The target is a Sel1 repeat family protein from Akkermansiaceae.

Target sequence: MKDDSETEYELGAKAFREGRAGEGAEHLRRAAFAGHAEAQNQLARIYFAQTRSRDDIGRLEAAAQSGDHVAMFVLAMCFIDGKLIDKDTDKAMTVLQHAAKRGNLMAASMLRGTQAS

Starting nanobody, numbered sequentially along the chain: DVQLVESGGGLVHPGGSLRLSCAASGRTSGLLSMGWFRQAPGKDREFVAAIFLVTGRTYYADSVQGRFTISRDNDKNSVYLQMNSLKPEDTAVYYCAAPDLGSGPLGSESYYYWGRGTQVTVSS

Computed backbone of the complex, before any changes:
């Protein structure tokens, strides 16, 4: 069978090109949760662009709590940089571990990069 | 792991108030939220209120909206439930709970850490 994550990613890309951003984001989300690497990267960039204030963190908290591992990754980055919320590297690392266990490839890559200790 | 310890339960007349406290200890770094559930005799446990610890966003069951207020003190790893305008139907054991990260939306019981509970009795 054709890989459903690649199909969803292509449908999302098409919707974005045609100016249907909401539909594009929904397809992108389905692809990301099915394990599509570029979909995860692109969804993370969308979440970062939407996260401009402390109030925007509330959406990341809710999504992460519900199991959105891309929201977990973005929230962990917010804990690392400390610009919108207080820096907390211990919490960031814990959140990254949860994200990686759920299939977030960016979180897994970061954790491999930090395992030299 | 996480340990949750409740306090503040008791007996109160209808219309009265109580304030519950819950202190979290242990490996709390994976917690993004804490909250309260309750269980009346012979009934299923039900969601009462929850709070996200970073932003302070709150969520309430319809039955307590406007009467109960959840708050947090992050320096003490604690949350509080201020219960006003208490009714006999609020009589229950109240449990402090904290969901494991990613275990489901607030109000689900999957993967929550649980306290032992504290009794609240509203009676004439």

None of these binders has been made or assayed, and all structures and binding effects are computed predictions.

## Step 1: Position 32

Swapping Leu32 to His in the binder's CDR1 sharply diminishes predicted affinity relative to the starting design, our first template. Leu32 rests against the target's Leu75, whereas the variant has no reliably modelled binding pose. Histidine carries polar ring nitrogens that need hydrogen-bond partners, so it is probably a poor neighbor for a purely hydrophobic side chain. Leucine stays.

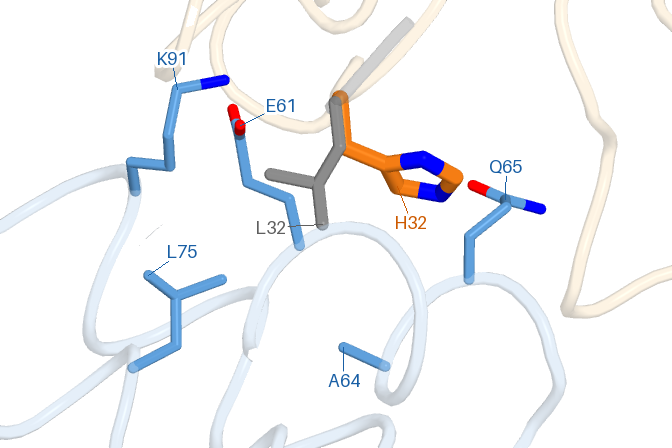
Leu32 to His, overlaid on the template's pose near target Glu61, Gln65, Leu75 and Lys91, with the old side chain gray, the new one orange and target residues blue. In every panel, a dashed line is a polar contact in that particular model; only those that persist from model to model count as bonds in the text.

## Step 2: Positions 29, 55, 100 and 102

With Ser29 to Arg, Thr55 to Ser, Asp100 to Glu and Gly102 to His, the binder's affinity is estimated to be lower than the template's. Arg29 forms a salt bridge with target Asp90 but gives up serine's hydrogen bonds to target Lys91 and Thr94. Ser55 still hydrogen-bonds to target Glu61, though it loses threonine's packing there, and Glu100 keeps the backbone bond to target Gln65. His102 leans on target Arg102, losing glycine's backbone bonds to that residue and Gln65.

No single swap can be blamed, but a new salt bridge does not guarantee a net gain. None is kept.

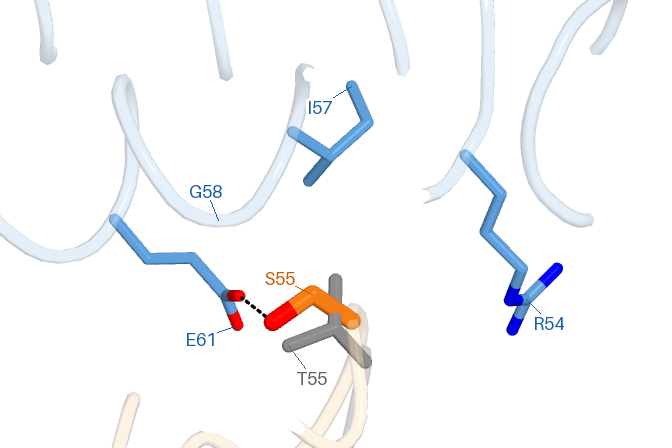
Thr55 to Ser, with target Arg54, Ile57, Gly58 and Glu61.

## Step 3: Position 53

The predicted outcome of Leu53 to His, in the binder's CDR2, is a loss of binding. Both side chains only graze target Glu61, so the contacts do not explain the result. The template is unchanged.

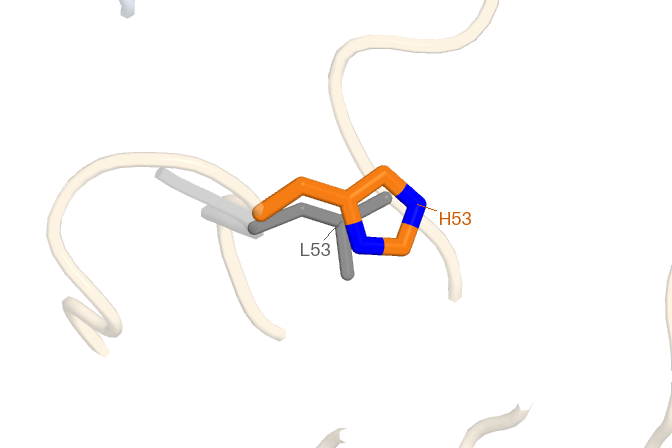
Leu53 to His, with no target residue near enough to be drawn.

## Step 4: Position 52

Changing the binder's Phe52 to His leaves predicted affinity far below the template's. Phe52, in CDR2, lies across Glu61, Ala62 and Gln65 of a target helix, and the variant cannot be placed with confidence. Although two of those residues are polar, their side chains have hydrocarbon stems. Together with alanine, these plausibly offer a surface better suited to a nonpolar group than to histidine. The swap is dropped.

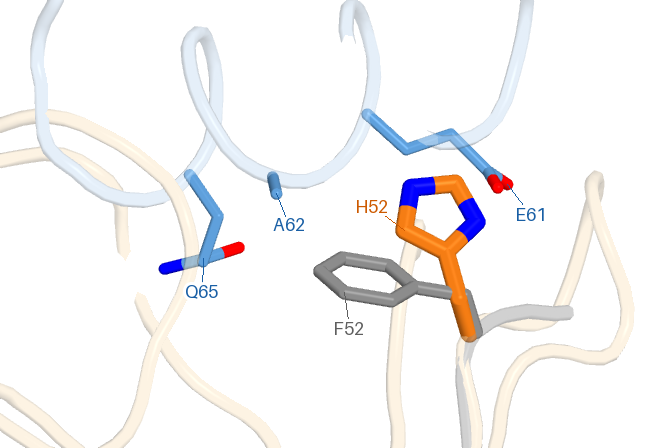
Phe52 to His, overlaid on the template's pose beside target Glu61, Ala62 and Gln65.

## Step 5: Positions 57 and 101

The variant carrying Arg57 to Lys and Leu101 to Lys has a much lower estimated affinity than the template. The binder's Arg57 sits against target Gly58, and its Leu101, in CDR3, nestles among target Ala64, Val95 and His98. No dependable pose emerges after the swaps. Burying a charge at the largely nonpolar Leu101 site is the likelier problem, although the two changes are not separated. Both are discarded.

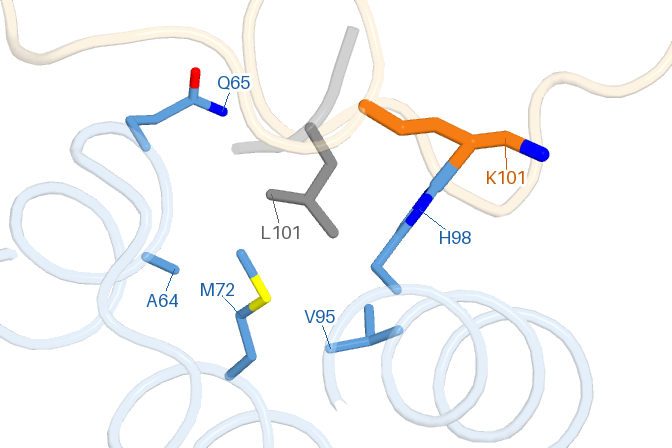
Leu101 to Lys, with target Ala64, Gln65, Met72, Val95 and His98.

## Step 6: Positions 32 and 112

Together, Leu32 to Phe and Tyr112 to Ala give the binder a predicted gain in binding. Where leucine met target Leu75, phenylalanine reaches Phe79, Lys91, Thr94 and Val95. Nearby, the binder's Ser29 trades its hydrogen bonds for packing against target Asp90 and Lys91, and its Thr28 gains a backbone bond to Lys91.

Position 112, in CDR3, has no lasting contact with either side chain. A larger nonpolar ring at 32 is thus the more plausible cause, consistent with step 1, but an indirect effect of Ala112 remains possible. Both swaps enter the template.

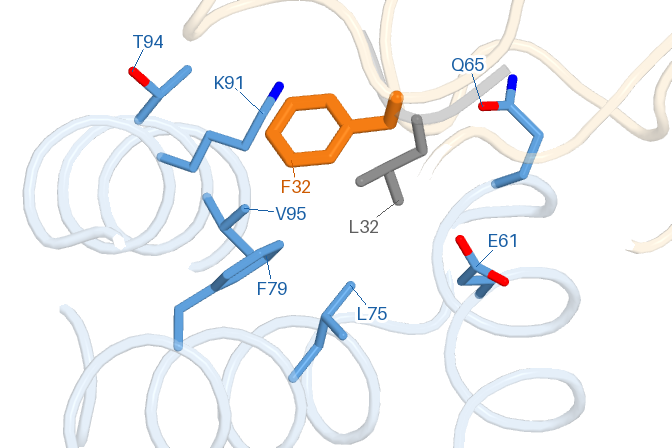
Leu32 to Phe, with target Leu75, Phe79, Lys91, Thr94 and Val95.

## Step 7: Position 105

Swapping Pro105 to Leu in the binder's CDR3 improves predicted affinity over the template. Proline only brushes target Ser66, while leucine settles against target Gln65. The loop's other contacts shift too: Leu101 now touches Gln65, Leu106 no longer does, and Gly102 loses its backbone bond to it. Leucine offers a longer nonpolar side chain and removes proline's constraint on the backbone, and either could account for the gain. Leu105 is carried forward.

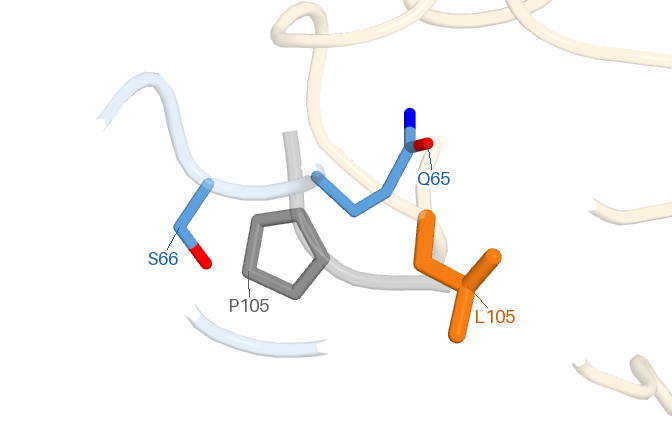
Pro105 to Leu, with target Gln65 and Ser66.

## Step 8: Positions 54 and 57

With Val54 to Ile and Arg57 to Ile, both in CDR2, the binder's estimated affinity is close to the template's. Ile54 keeps valine's backbone bonds to target Arg54 and Glu61 and its packing with Glu61, Phe79 and Ile85, and also reaches Leu75. At binder position 57, a hydrogen bond to the backbone of target Gly58 gives way to nonpolar contact with the same residue. The binder's Thr55 and Pro99 lose some packing, so gains and losses may cancel. The template stands.

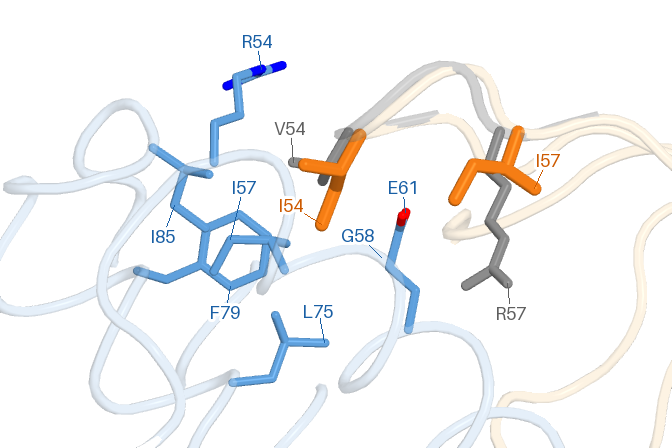
Val54 to Ile and Arg57 to Ile, with target Arg54, Gly58, Glu61, Leu75, Phe79 and Ile85.

## Step 9: Position 54

The predicted outcome of Val54 to Ile alone is no real change in binding. The binder's longer side chain again reaches target Leu75, but this time loses contact with Ile85. This hydrophobic patch appears to accept either branched residue. Valine remains in the template.

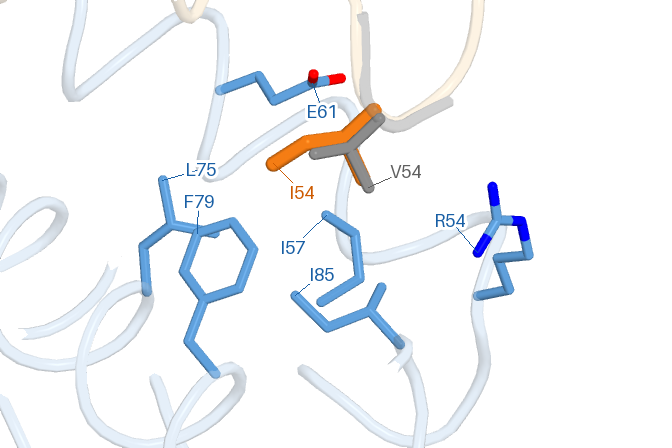
Val54 to Ile, with target Glu61, Leu75, Phe79 and Ile85.

## Step 10: Positions 99 and 105

Pro99 to Tyr with Leu105 to Phe greatly diminishes the binder's predicted affinity. Both original CDR3 residues lie against target Gln65, and the variant yields no trustworthy pose. Two aromatic rings may crowd this spot, or losing Pro99 may alter the loop's shape. Neither swap is kept.

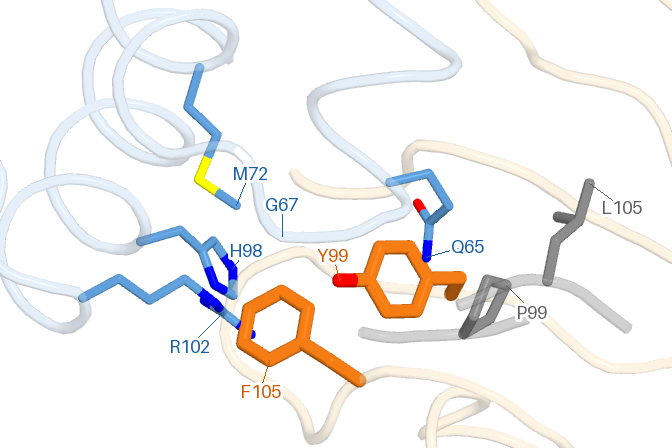
Leu105 to Phe and Pro99 to Tyr, overlaid on the template's pose near target Gln65, Met72, His98 and Arg102.

## Step 11: Positions 28 and 59

The variant with Thr28 to Ser in CDR1 and Tyr59 to His in CDR2 is estimated to bind about as well as the template. The binder loses Thr28's backbone bond to target Lys91 and Tyr59's faint contact with target Ala62, and neither replacement engages the target consistently. These contacts seem peripheral. The template is unchanged.

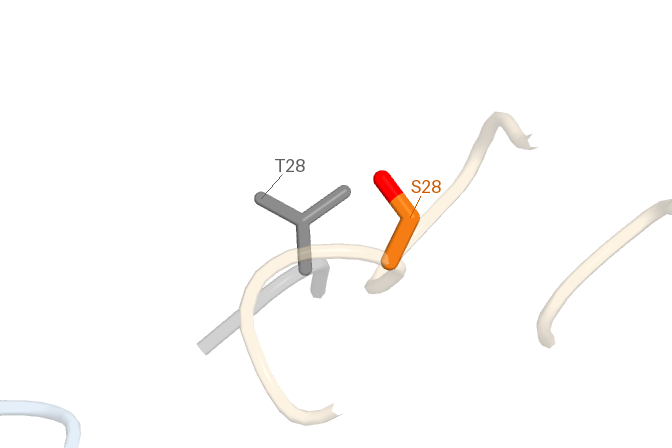
Thr28 to Ser, with no target residue within drawing range.

## Step 12: Positions 52, 54, 57 and 103

Combining Phe52 to Leu, Val54 to Ile, Arg57 to Ile and Ser103 to Gly brings a predicted gain in binding. The binder's Leu52 covers the same target residues as phenylalanine: Glu61, Ala62 and Gln65. Ile54 adds target Leu75 while losing Arg54 and Ile85, Ile57 rests on target Gly58, and Gly103 gives up serine's backbone bond to Gln65.

Other binder residues adjust. Ser33 gains a hydrogen bond to Gln65, Leu53 gains a backbone bond to Glu61, and Asp100 meets target His98, while Thr55, Pro99 and Gly104 each lose some contact. The two isoleucines were neutral in step 8, which points toward position 52 or 103, or a combined effect. All four swaps enter the template.

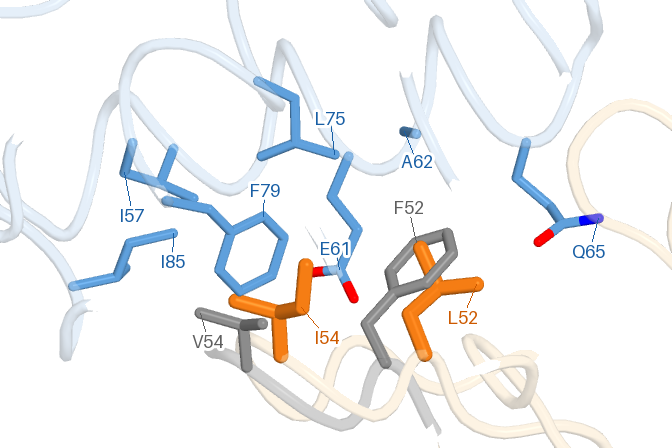
Val54 to Ile and Phe52 to Leu, with target Glu61, Ala62, Gln65, Leu75 and Phe79.

## Step 13: Position 52

Reverting the binder's Leu52 to Phe diminishes predicted affinity relative to the new template. The ring touches the same target residues, but the neighboring Leu53 loses its backbone bond to target Glu61, and Thr55 shifts its packing from target Gly58 to Glu61. New backbone bonds from CDR3 to target Ala64 and Gln65 apparently do not compensate.

This single swap shows that leucine is favored in this setting, perhaps because it lets CDR2 sit better against the helix. Size alone cannot be the reason, since the compact but polar histidine fared poorly in step 4. Leu52 stays.

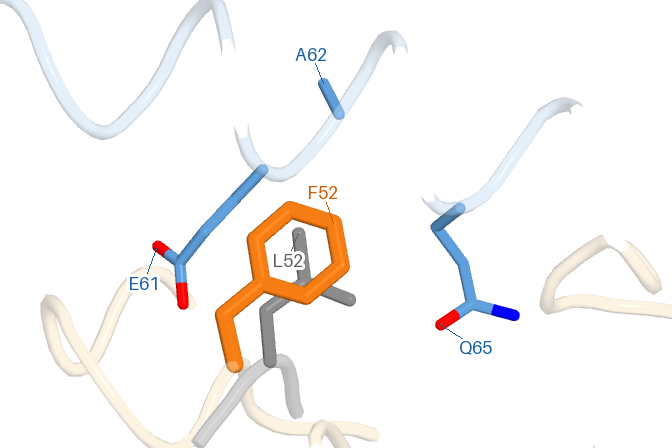
Leu52 to Phe, with target Glu61, Ala62 and Gln65.

## Step 14: Positions 33 and 52

With Ser33 to Thr and Leu52 to Ile, the binder's affinity is estimated to be far lower than the template's. Ser33, in CDR1, hydrogen-bonds to target Gln65, which Leu52 also touches, and the variant has no convincing pose. Both swaps look conservative, yet each introduces a branch next to the backbone, where a snug interface may have no room. Either could be responsible, and both are set aside.

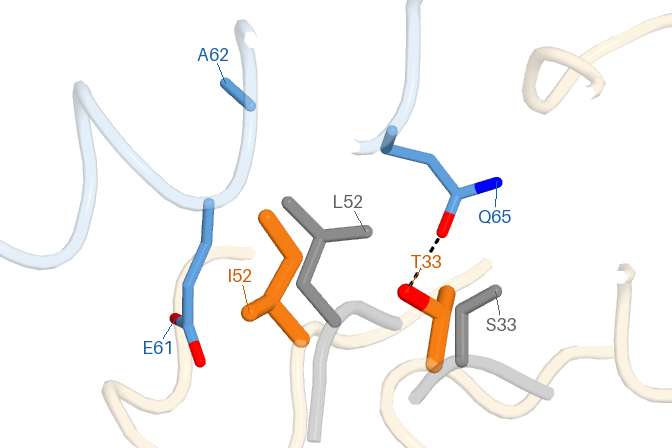
Leu52 to Ile and Ser33 to Thr, with target Glu61, Ala62 and Gln65.

## Step 15: Positions 106 and 107

The predicted outcome of Leu106 to Arg with Gly107 to Ser is essentially unchanged binding. These binder CDR3 positions make no persistent target contact before or after, which probably explains why even a new charge is tolerated. The template stays as it is.

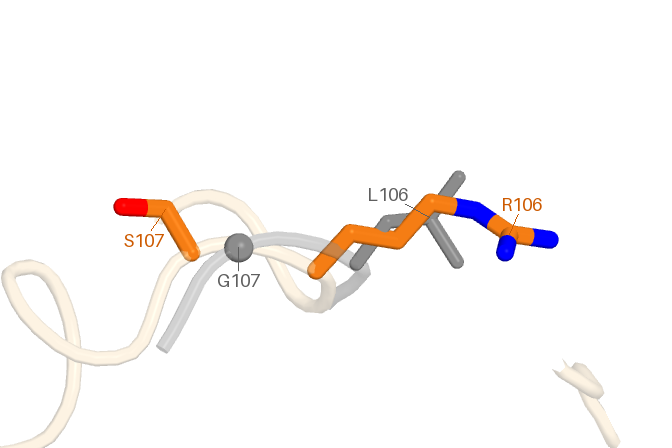
Leu106 to Arg and Gly107 to Ser, with no target residue close enough to appear.

## Step 16: Position 54

Swapping the binder's Ile54 to Lys sharply diminishes predicted affinity. Isoleucine lies against target Glu61, Leu75 and Phe79, and with lysine no reliable pose is found. Glu61 might seem to invite a positive partner, but the leucine and phenylalanine make this a hydrophobic site where a charge is probably costly to bury. Ile54 is retained.

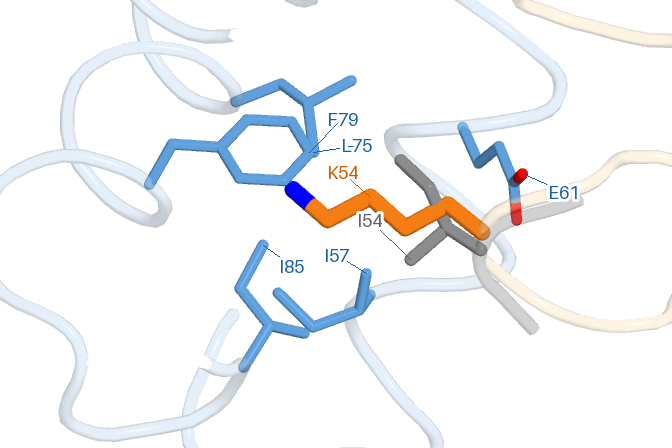
Ile54 to Lys, overlaid on the template's pose near target Glu61, Leu75, Phe79 and Ile85.

## Step 17: Position 103

The Gly103 to Ser variant has an estimated affinity close to the template's. The binder's glycine only skims target Gln65 and Arg102, whereas serine restores backbone hydrogen bonding to Gln65. That bonding brings no evident benefit, perhaps because it replaces bonds to water. The result also suggests that Gly103 contributes little to the gain in step 12. The template keeps glycine.

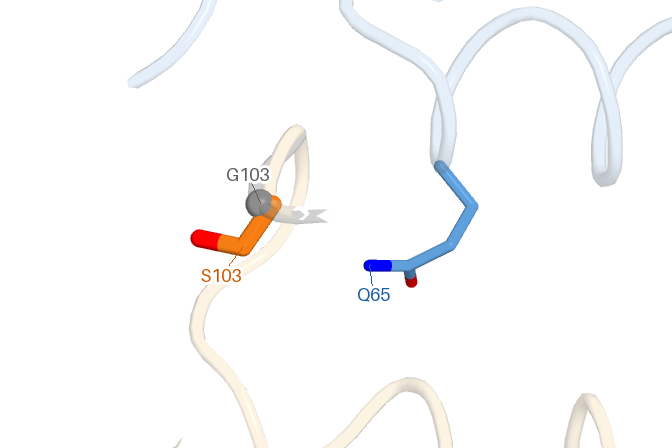
Gly103 to Ser, with target Gln65.

## The resulting design

The best design is the template from step 12, which has a confidently modelled interface and is predicted to bind far better than the starting nanobody. It carries Leu32 to Phe, Phe52 to Leu, Val54 to Ile, Arg57 to Ile, Ser103 to Gly, Pro105 to Leu and Tyr112 to Ala.

Final sequence: DVQLVESGGGLVHPGGSLRLSCAASGRTSGLFSMGWFRQAPGKDREFVAAILLITGITYYADSVQGRFTISRDNDKNSVYLQMNSLKPEDTAVYYCAAPDLGGGLLGSESYAYWGRGTQVTVSS

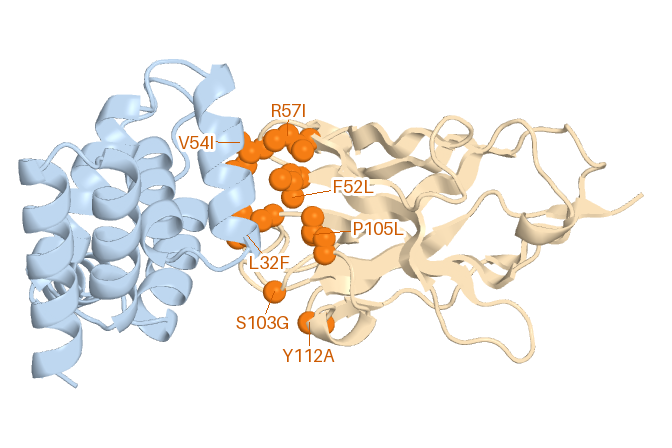
The final complex, with the target pale blue, the binder pale orange and the side chains that differ from the start as orange spheres.

## What the target wants

The predictions favor well-fitted nonpolar side chains against the target's helices. On the binder, that means phenylalanine at 32 against target Lys91, Thr94 and Val95, leucine at 52 across Glu61, Ala62 and Gln65, and valine or isoleucine at 54 beside Phe79. In CDR3, they favor leucine at 105 against Gln65 and keeping Leu101 among Ala64, Met72, Val95 and His98.

Hydrogen bonds surround this packing. Target Glu61 pairs with binder Thr55 and the CDR2 backbone, while target Gln65 pairs with Ser33 and the CDR3 backbone. Binder positions 28, 59, 103, 106 and 107 appear tolerant of the swaps tried, and 57 accepts arginine or isoleucine.

The predictions disfavor histidine at binder positions 32, 52 and 53, and lysine at 54. Paired swaps also argue for caution with a charge at 101, aromatic rings at 99 and 105, and branching next to the backbone at 33 and 52. Across these designs, matching shape and polarity to the site appears to matter more than adding a salt bridge or another hydrogen bond.